# Side-chain swaps in a nanobody against a DUF3768 protein

The target, a bacterial DUF3768 domain-containing protein: MHDENATQMAALNGQARRSFDGCRVVITQGIQALGEASISSVLSAVRQFDAFTCDNDPFGEQDFGQITHDGHSIFWKFDYYDLDFTMHSPDPSDPSVTARILTVMLAEEY

The starting nanobody: QVQLVETGGGLVQPGGSLRLSCTASGFIFSFYDMTWYRQAPGKQRELVAVIRGSGGKTNYTDSVRGRFTISRDNTKNMVYLQMNSLKPEDTAVYYCNVWYSDSWGQGTQVTVSS

The predicted pose of the binder on its target:
């Protein structure tokens, strides 16, 4: 049960992260301030991220990661809302009831 | 300002139990996943347990699975670690923290010795 749900979540999150399809991508003010070339490089690194371990992905859902760009520590993170954005998704593993948000931020903005 | 205060450590015999508590302040507690880490002398800090901010899903490092239970009380801004069947290798300073945060409290010492 837990492993099946985590595997399903990781697949949905991974597909959305790599394609930016099936989620809304949000970049924070700190990321925007890095400039267009840096933003492009950061988003490319997020899409290419594959360095998950038991320690940094303890639920196996591939919903959080850290990258480094030009000395900046950067986090990317999924959050799950219902389709009306009023509360948490009733079932994050079901895209038909979930608004999936991928936020890219400086670690200090976290 | 994030503040984390760990309590409940002590000296205990192998096979014994302890319950650690962590009081958190300075952030919206229920929004964040919370963790327990430990650090033995001469070793790197290691993840012990993690609990989701909502939904209560938990996970553990393999060496404590089945013996330790992380829990939280979002109304009191508290995180707990129930440690059962303690072994000498569990001896360490235990820290609670927000997932991936660099804000650390002083920790609480747990010593398991005959």
């Amino acid at each position: 049960m837990h492993d099946e749900n985590a595997t399903q979540m990781a697949a949905l999150n991974g597909q959305a992260r790599r394609s930016f399809d099936g989620c809304r991508v949000v970049i924070t003010q700190g990321i925007q301030a890095l400039g267009e070339a840096s933003i492009s490089s950061v988003l490319s690194a997020v899409r290419q991220f594959d360095a998950f371990t038991c320690d940094n992905d303890p639920f196996g859902e591939q919903d959080f990661g850290q990258i480094t760009h030009d000395g900046h520590s950067i986090f990317w993170k999924f959050d799950y809302y219902d389709l009306d954005f009023t509360m948490h998704s009733p079932d994050p593993s079901d895209p038909s009831v979930t608004a999936r948000i991928l936020t890219v931020m400086l670690a200090e903005e976290y | 300002q994030v503040q984390l205060v760990e309590t409940g450590g002590g000296l205990v015999q192998p096979g014994g139990s302890l319950r650690l508590s962590c009081t958190a302040s300075g952030f919206i507690f229920s929004f964040y996943d919370m963790t327990w880490y430990r650090q033995a002398p001469g070793k790197q800090r290691e993840l012990v347990a993690v609990i989701r901010g909502s939904g209560g899903k938990t996970n553990y490092t393999d060496s404590v699975r089945g013996r330790f239970t992380i829990s939280r009380d979002n109304t009191k801004n508290m995180v707990y670690l129930q440690m059962n069947s303690l072994k000498p290798e569990d001896t360490a300073v235990y820290y609670c923290n927000v997932w991936y945060s660099d804000s650390w409290g002083q920790g609480t010492q747990v010593t398991v010795s005959s």

Residues are numbered sequentially along each chain, without an antibody numbering scheme. All structures and binding changes here are predictions from a computational model, not experimental observations.

The site combines a target loop carrying Asp55, Asn56, Pro58, Phe59, Glu61 and Asp63 with the strand residues Phe64, Gln66 and Phe75 and the terminal Tyr110. The binder's CDR2 lies against the loop, its CDR3 spans the loop and strands, and both CDR1 and CDR3 reach the target's Tyr110. Each design alters the running best, initially the starting nanobody, and every swap is in the binder.

## Tyr100 to Phe

Tyr100, in CDR3, rests on the target's Phe64, Gln66 and Phe75. Introduced into this binder, Phe is predicted to be neutral for binding. It keeps all three partners and adds the target's Asn56, suggesting that the tyrosine hydroxyl contributes little. Tyr stays.

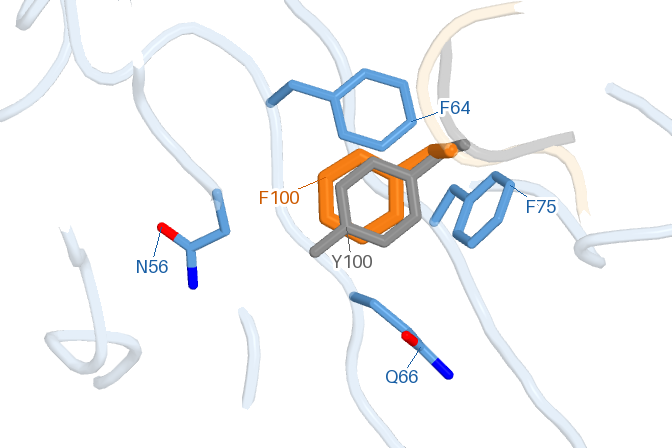
Tyr100 to Phe beside target Asn56, Phe64, Gln66 and Phe75, with the old side chain gray, the new one orange and target residues blue. Here and below, any dashes link polar atoms that lie close in one sampled model; a bond that most other predictions lack is treated as absent in the text.

## Lys57 to Glu

Lys57, in CDR2, lies against the target's Phe59 and forms a salt bridge with its Glu61. With Glu here, predicted binding worsens. The Phe59 contact survives, but an attractive pair becomes two neighbouring negative charges, the likely cause. Lys stays.

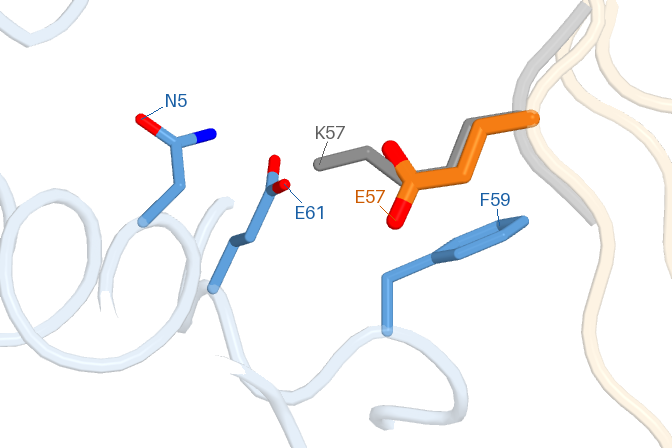
Lys57 to Glu near target Phe59 and Glu61.

## Tyr100 to Lys

This swap takes away the ring that meets the target's Phe64, Gln66 and Phe75. The modelled variant is seemingly no different as a binder. Lys loses Gln66 but still touches both phenylalanines, so its long hydrocarbon stem may stand in for a ring. It is not adopted.

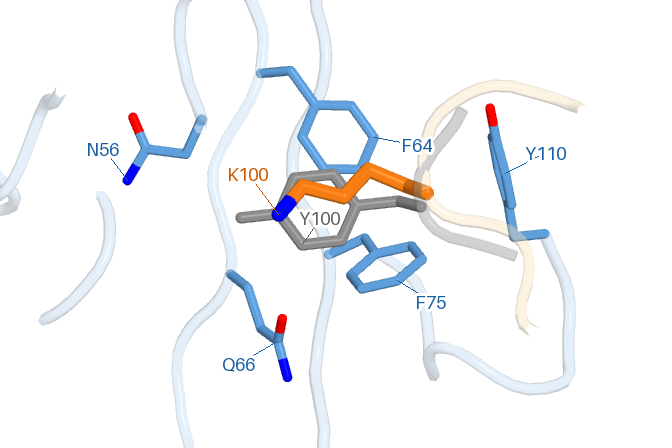
Tyr100 to Lys among target Phe64, Gln66 and Phe75.

## Asn59 to Gln

Asn59, in CDR2, touches the target's Pro58 and Phe59 and hydrogen-bonds to the Pro58 backbone. The predicted outcome of Gln is a gain in binding. The longer side chain keeps both neighbours but loses the hydrogen bond, so the contacts do not explain the gain. This design becomes the running best.

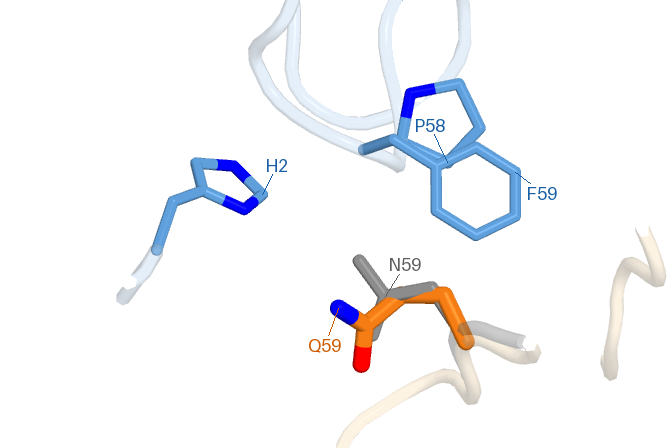
Asn59 to Gln beside target Pro58 and Phe59.

## Gln59 to Met and Tyr100 to Arg

Gln59 sits on the target's Pro58 and Phe59, while Tyr100 now meets its Asn56, Phe64, Gln66 and Phe75. With both swaps, computed binding is about the same. Met keeps Gln's partners. Arg gives up Gln66 and Phe75, holds Phe64 and hydrogen-bonds to the Asn56 backbone. Elsewhere, the binder's Phe31 gains contacts while its Val50 and Trp99 lose some, so gains and losses may cancel. Neither swap is kept.

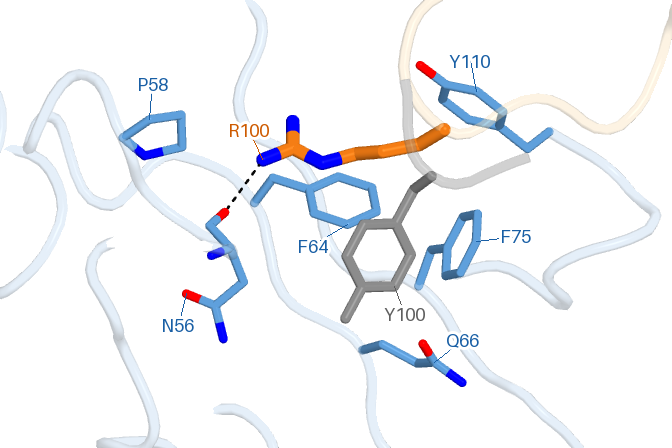
Tyr100 to Arg near target Asn56, Phe64, Gln66 and Phe75.

## Tyr32 to Val and Thr58 to Ala

Tyr32, in CDR1, leans on the target's Tyr110 and hydrogen-bonds to its backbone. Thr58, in CDR2, only grazes the target's Phe59. Carrying both swaps, the modelled complex appears less stable than the running best. Val makes no consistent target contact, and Ala remains marginal. The lost Tyr110 contact is a possible cause, but the pairing prevents assigning blame. Both are dropped.

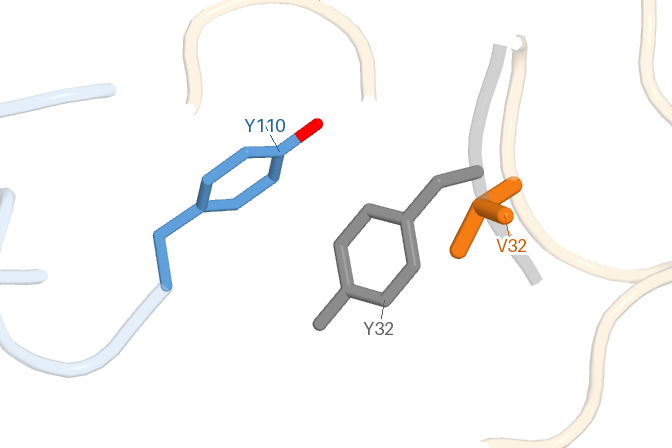
Tyr32 to Val beside target Tyr110.

## Tyr32 to Met and Trp99 to Tyr

Both old residues hydrogen-bond to the target's Tyr110, with Trp99 in CDR3 using its backbone to do so. The Trp ring also covers the target's Asn56, Pro58 and Phe64. Together, the swaps are a large predicted setback for binding. The model finds no reliable placement for the binder, so there are no new contacts to interpret and neither swap can be singled out. The running best stands.

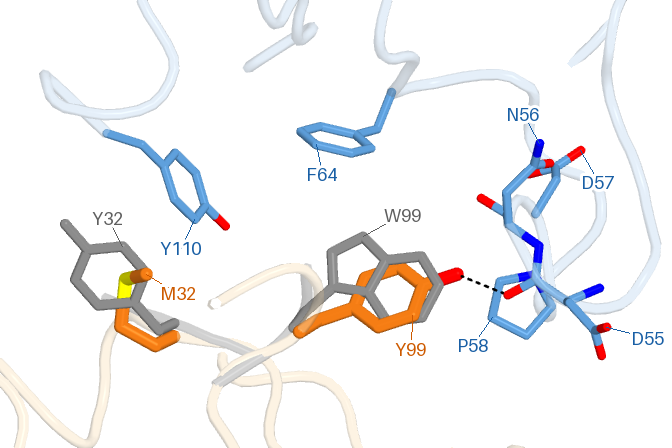
Trp99 to Tyr and Tyr32 to Met near target Asn56, Pro58, Phe64 and Tyr110.

## Val50 to Thr and Arg52 to Lys

In CDR2, Val50 nestles against the target's Pro58 and Phe59. Arg52 also touches Phe59 and forms salt bridges with the target's Glu61 and Asp63. Predicted binding with this pair worsens sharply, and the binder's position becomes uncertain. Thr brings a hydroxyl to a nonpolar patch, and Lys lacks the broad guanidinium group suited to bridging two acids. Either could matter, and both are discarded.

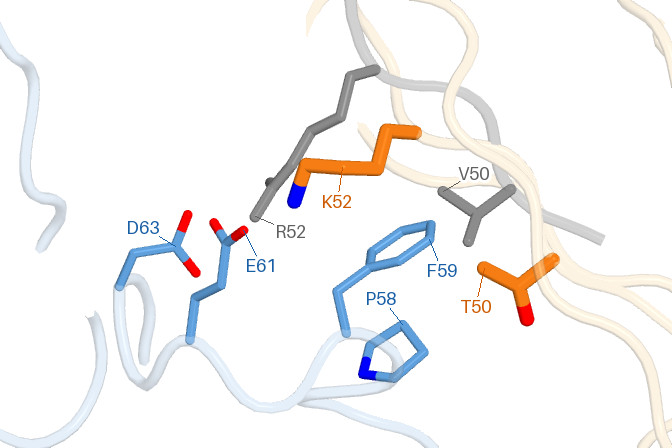
Arg52 to Lys and Val50 to Thr near target Pro58, Phe59, Glu61 and Asp63.

## Tyr32 to Glu

Here the binder's Tyr32, with its packing and hydrogen bond to the target's Tyr110, changes alone. The modelled variant seems to bind about as well as the running best. Glu scarcely reaches Tyr110, so that contact appears dispensable, and its loss alone is a doubtful explanation for the earlier result with Val. Tyr stays.

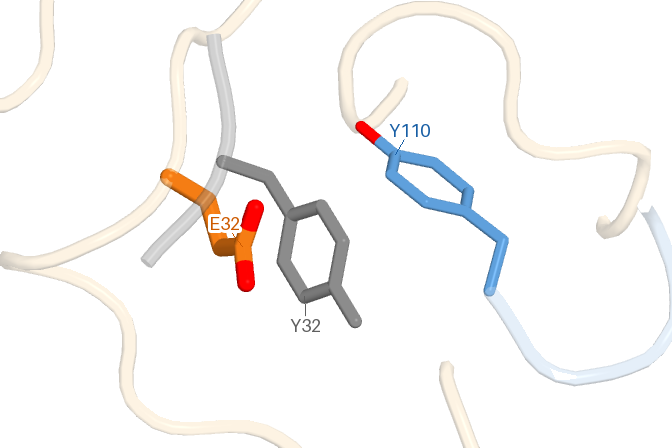
Tyr32 to Glu beside target Tyr110.

## Tyr100 to Ile

Tyr100 spreads across the target's Asn56, Phe64, Gln66 and Phe75. The predicted outcome of Ile is a large loss of binding, with no dependable bound arrangement. Since Phe and Lys are tolerated, shape may matter more than hydrophobicity: Ile is shorter and branches next to the backbone. It is not kept.

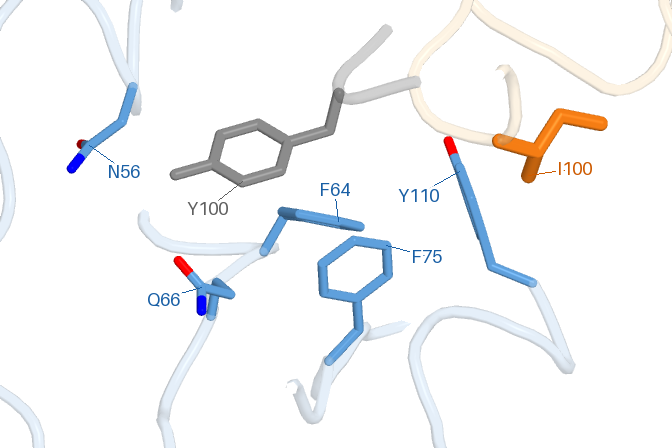
Tyr100 to Ile, overlaid on the earlier design's pose, near target Asn56, Phe64, Gln66 and Phe75.

## Trp99 to Phe

Trp99 covers the target's Asn56, Pro58 and Phe64, and its backbone hydrogen-bonds to the target's Tyr110. With Phe, computed binding improves. All of these contacts persist, so they do not reveal why, though a smaller, wholly nonpolar ring may fit more comfortably. This design becomes the running best, carrying Gln59 and Phe99.

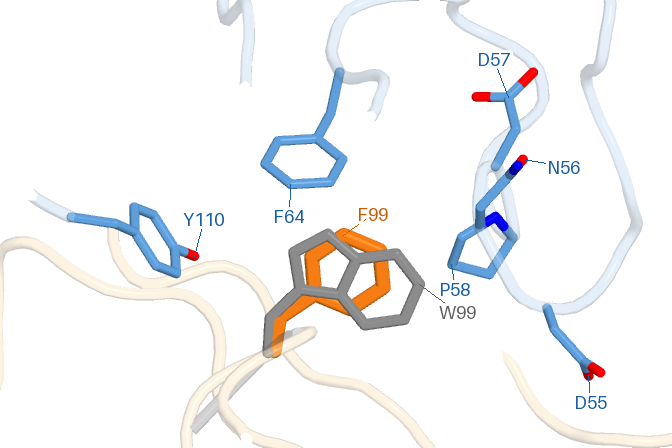
Trp99 to Phe among target Asn56, Pro58, Phe64 and Tyr110.

## Arg52 to Pro and Tyr100 to His

Arg52 touches the target's Phe59 and bridges its Glu61 and Asp63, while Tyr100 now contacts its Asn56, Phe64 and Phe75. Carrying both swaps, the complex is predicted to be far less stable, and its geometry is unresolved. Pro cannot form salt bridges and restricts the backbone, while His offers a smaller, more polar ring. Their effects cannot be separated, and neither is retained.

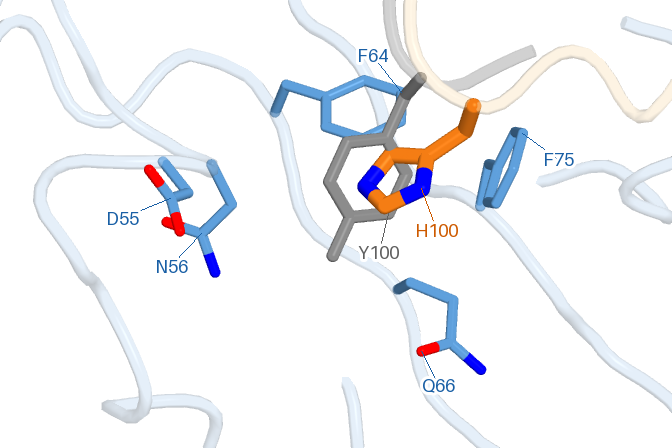
Tyr100 to His, overlaid on the earlier design's pose, near target Asn56, Phe64 and Phe75.

## Tyr100 to Trp and Ser101 to Lys

Tyr100 rests on the target's Asn56, Phe64 and Phe75, and its CDR3 neighbour Ser101 only brushes the target's Tyr110. Introduced together, the swaps are a predicted improvement for binding. Trp keeps Tyr's partners and extends to the target's Asp55. Lys lies along Tyr110 and hydrogen-bonds to its backbone. The greater reach of either side chain could be responsible, and both join the running best.

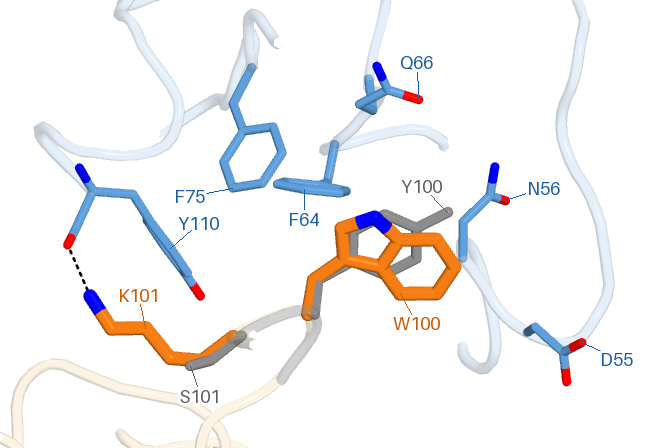
Tyr100 to Trp and Ser101 to Lys near target Asp55, Asn56, Phe64, Phe75 and Tyr110.

## Thr58 to Val

Thr58 makes only glancing contact with the target's Phe59. With Val, predicted binding holds. The similarly shaped side chain remains just as peripheral, suggesting that the hydroxyl does little for the interface. Thr stays.

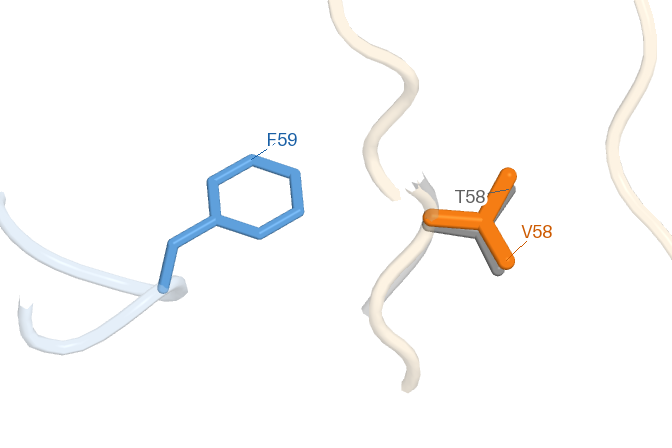
Thr58 to Val beside target Phe59.

## Phe99 to Pro

Phe99 sets its ring on the target's Asn56, Pro58 and Phe64 and its backbone against the target's Tyr110. The modelled Pro variant is seemingly a much weaker binder. Only a faint Tyr110 contact remains at this position. Pro has neither an aromatic ring nor a backbone NH, which plausibly accounts for the lost packing and hydrogen bond. Phe stays.

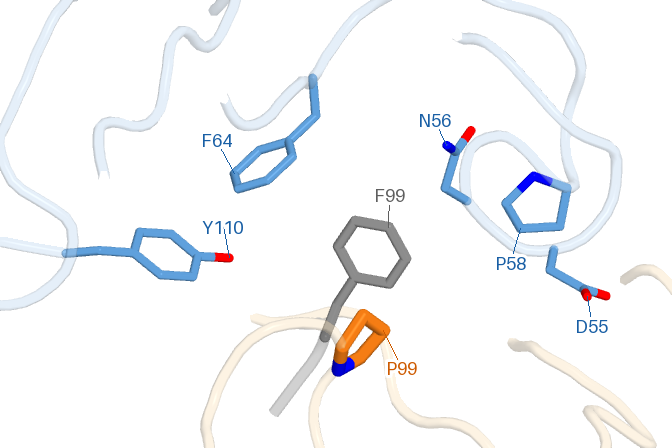
Phe99 to Pro near target Asn56, Pro58, Phe64 and Tyr110.

## Lys57 to Pro

Lys57 still lies on the target's Phe59 and pairs with its Glu61. The computed outcome of Pro is a severe loss of binding, with no trustworthy placement of the binder. Beyond removing the charge, Pro may distort CDR2, which would explain why it fares worse than Glu. It is discarded.

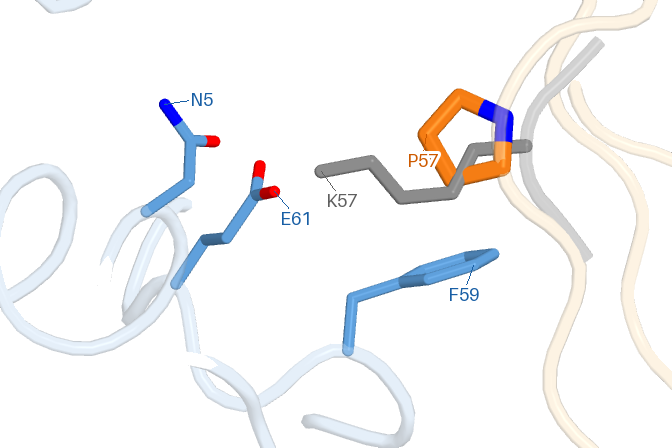
Lys57 to Pro, overlaid on the earlier design's pose, near target Phe59 and Glu61.

## Lys57 to Asn

A neutral amide replaces the side chain that touches the target's Phe59 and Glu61. Predicted binding suffers. Asn keeps Phe59 but forms no salt bridge, and new contacts from the binder's Ser30 and Phe31 around the target's His88 evidently do not compensate. Taken with Glu and Pro, this suggests that the positive charge itself helps. Lys stays.

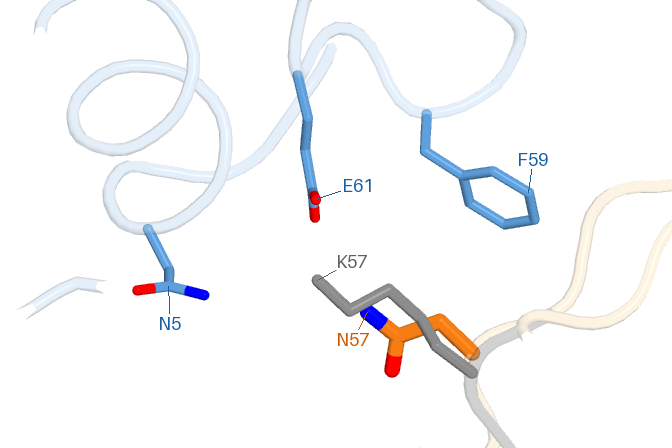
Lys57 to Asn near target Phe59 and Glu61.

## Val50 to Met

Val50 fits against the target's Pro58 and Phe59. Carrying Met, the modelled complex appears far less stable than the running best. Met touches the same residues, but the binder shifts on the target, perhaps because the longer side chain crowds a snug space. Val stays.

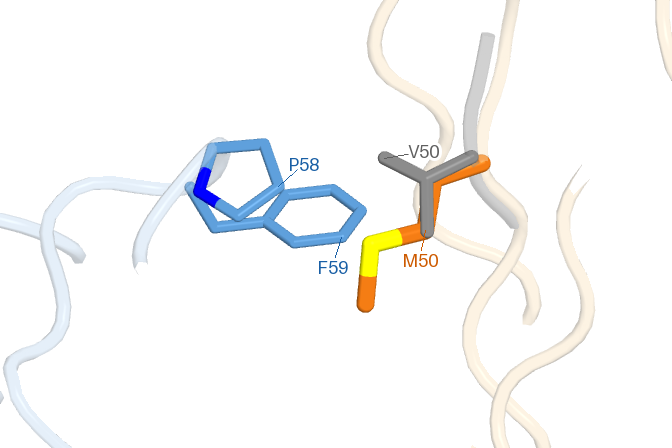
Val50 to Met beside target Pro58 and Phe59.

## What this target wants from a binder

The overall best carries Asn59 to Gln, Trp99 to Phe, Tyr100 to Trp and Ser101 to Lys. It is predicted to bind far better than the start, and its interface is modelled with confidence.

Its sequence: QVQLVETGGGLVQPGGSLRLSCTASGFIFSFYDMTWYRQAPGKQRELVAVIRGSGGKTQYTDSVRGRFTISRDNTKNMVYLQMNSLKPEDTAVYYCNVFWKDSWGQGTQVTVSS

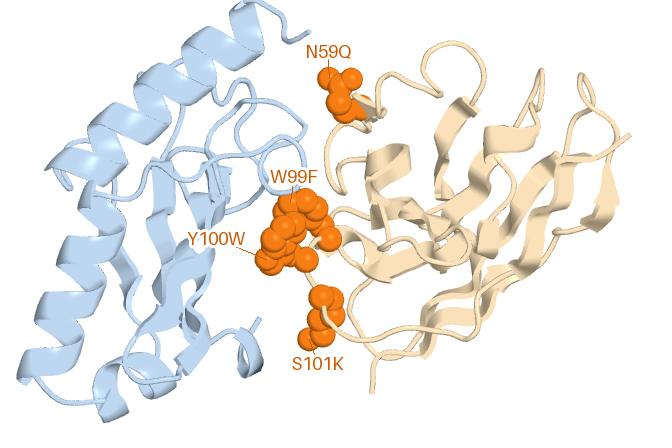
The final complex, with the target pale blue, the binder pale orange and side chains that differ from the start as orange spheres.

In CDR2, the predictions favor compact, nonpolar Val50 and the longer amide Gln59 against the target's Pro58 and Phe59. They favor positive charge facing the target's Glu61 and Asp63, supplied by Lys57 and Arg52, although Arg52 is only ever changed alongside another residue.

In CDR3, they favor Phe99 over the target's Asn56, Pro58 and Phe64, with its backbone bonded to the target's Tyr110. Binder position 100 accepts a large ring or a long, flexible side chain against the target's Phe64 and Phe75, and does best as Trp paired with Lys101, which reaches Tyr110.

Binder positions 32 and 58 each tolerate a single swap, without predicted gain. The predictions argue against Pro at binder positions 57 and 99, loss of the positive charge at 57, a longer side chain such as Met at 50, and β-branched Ile at 100.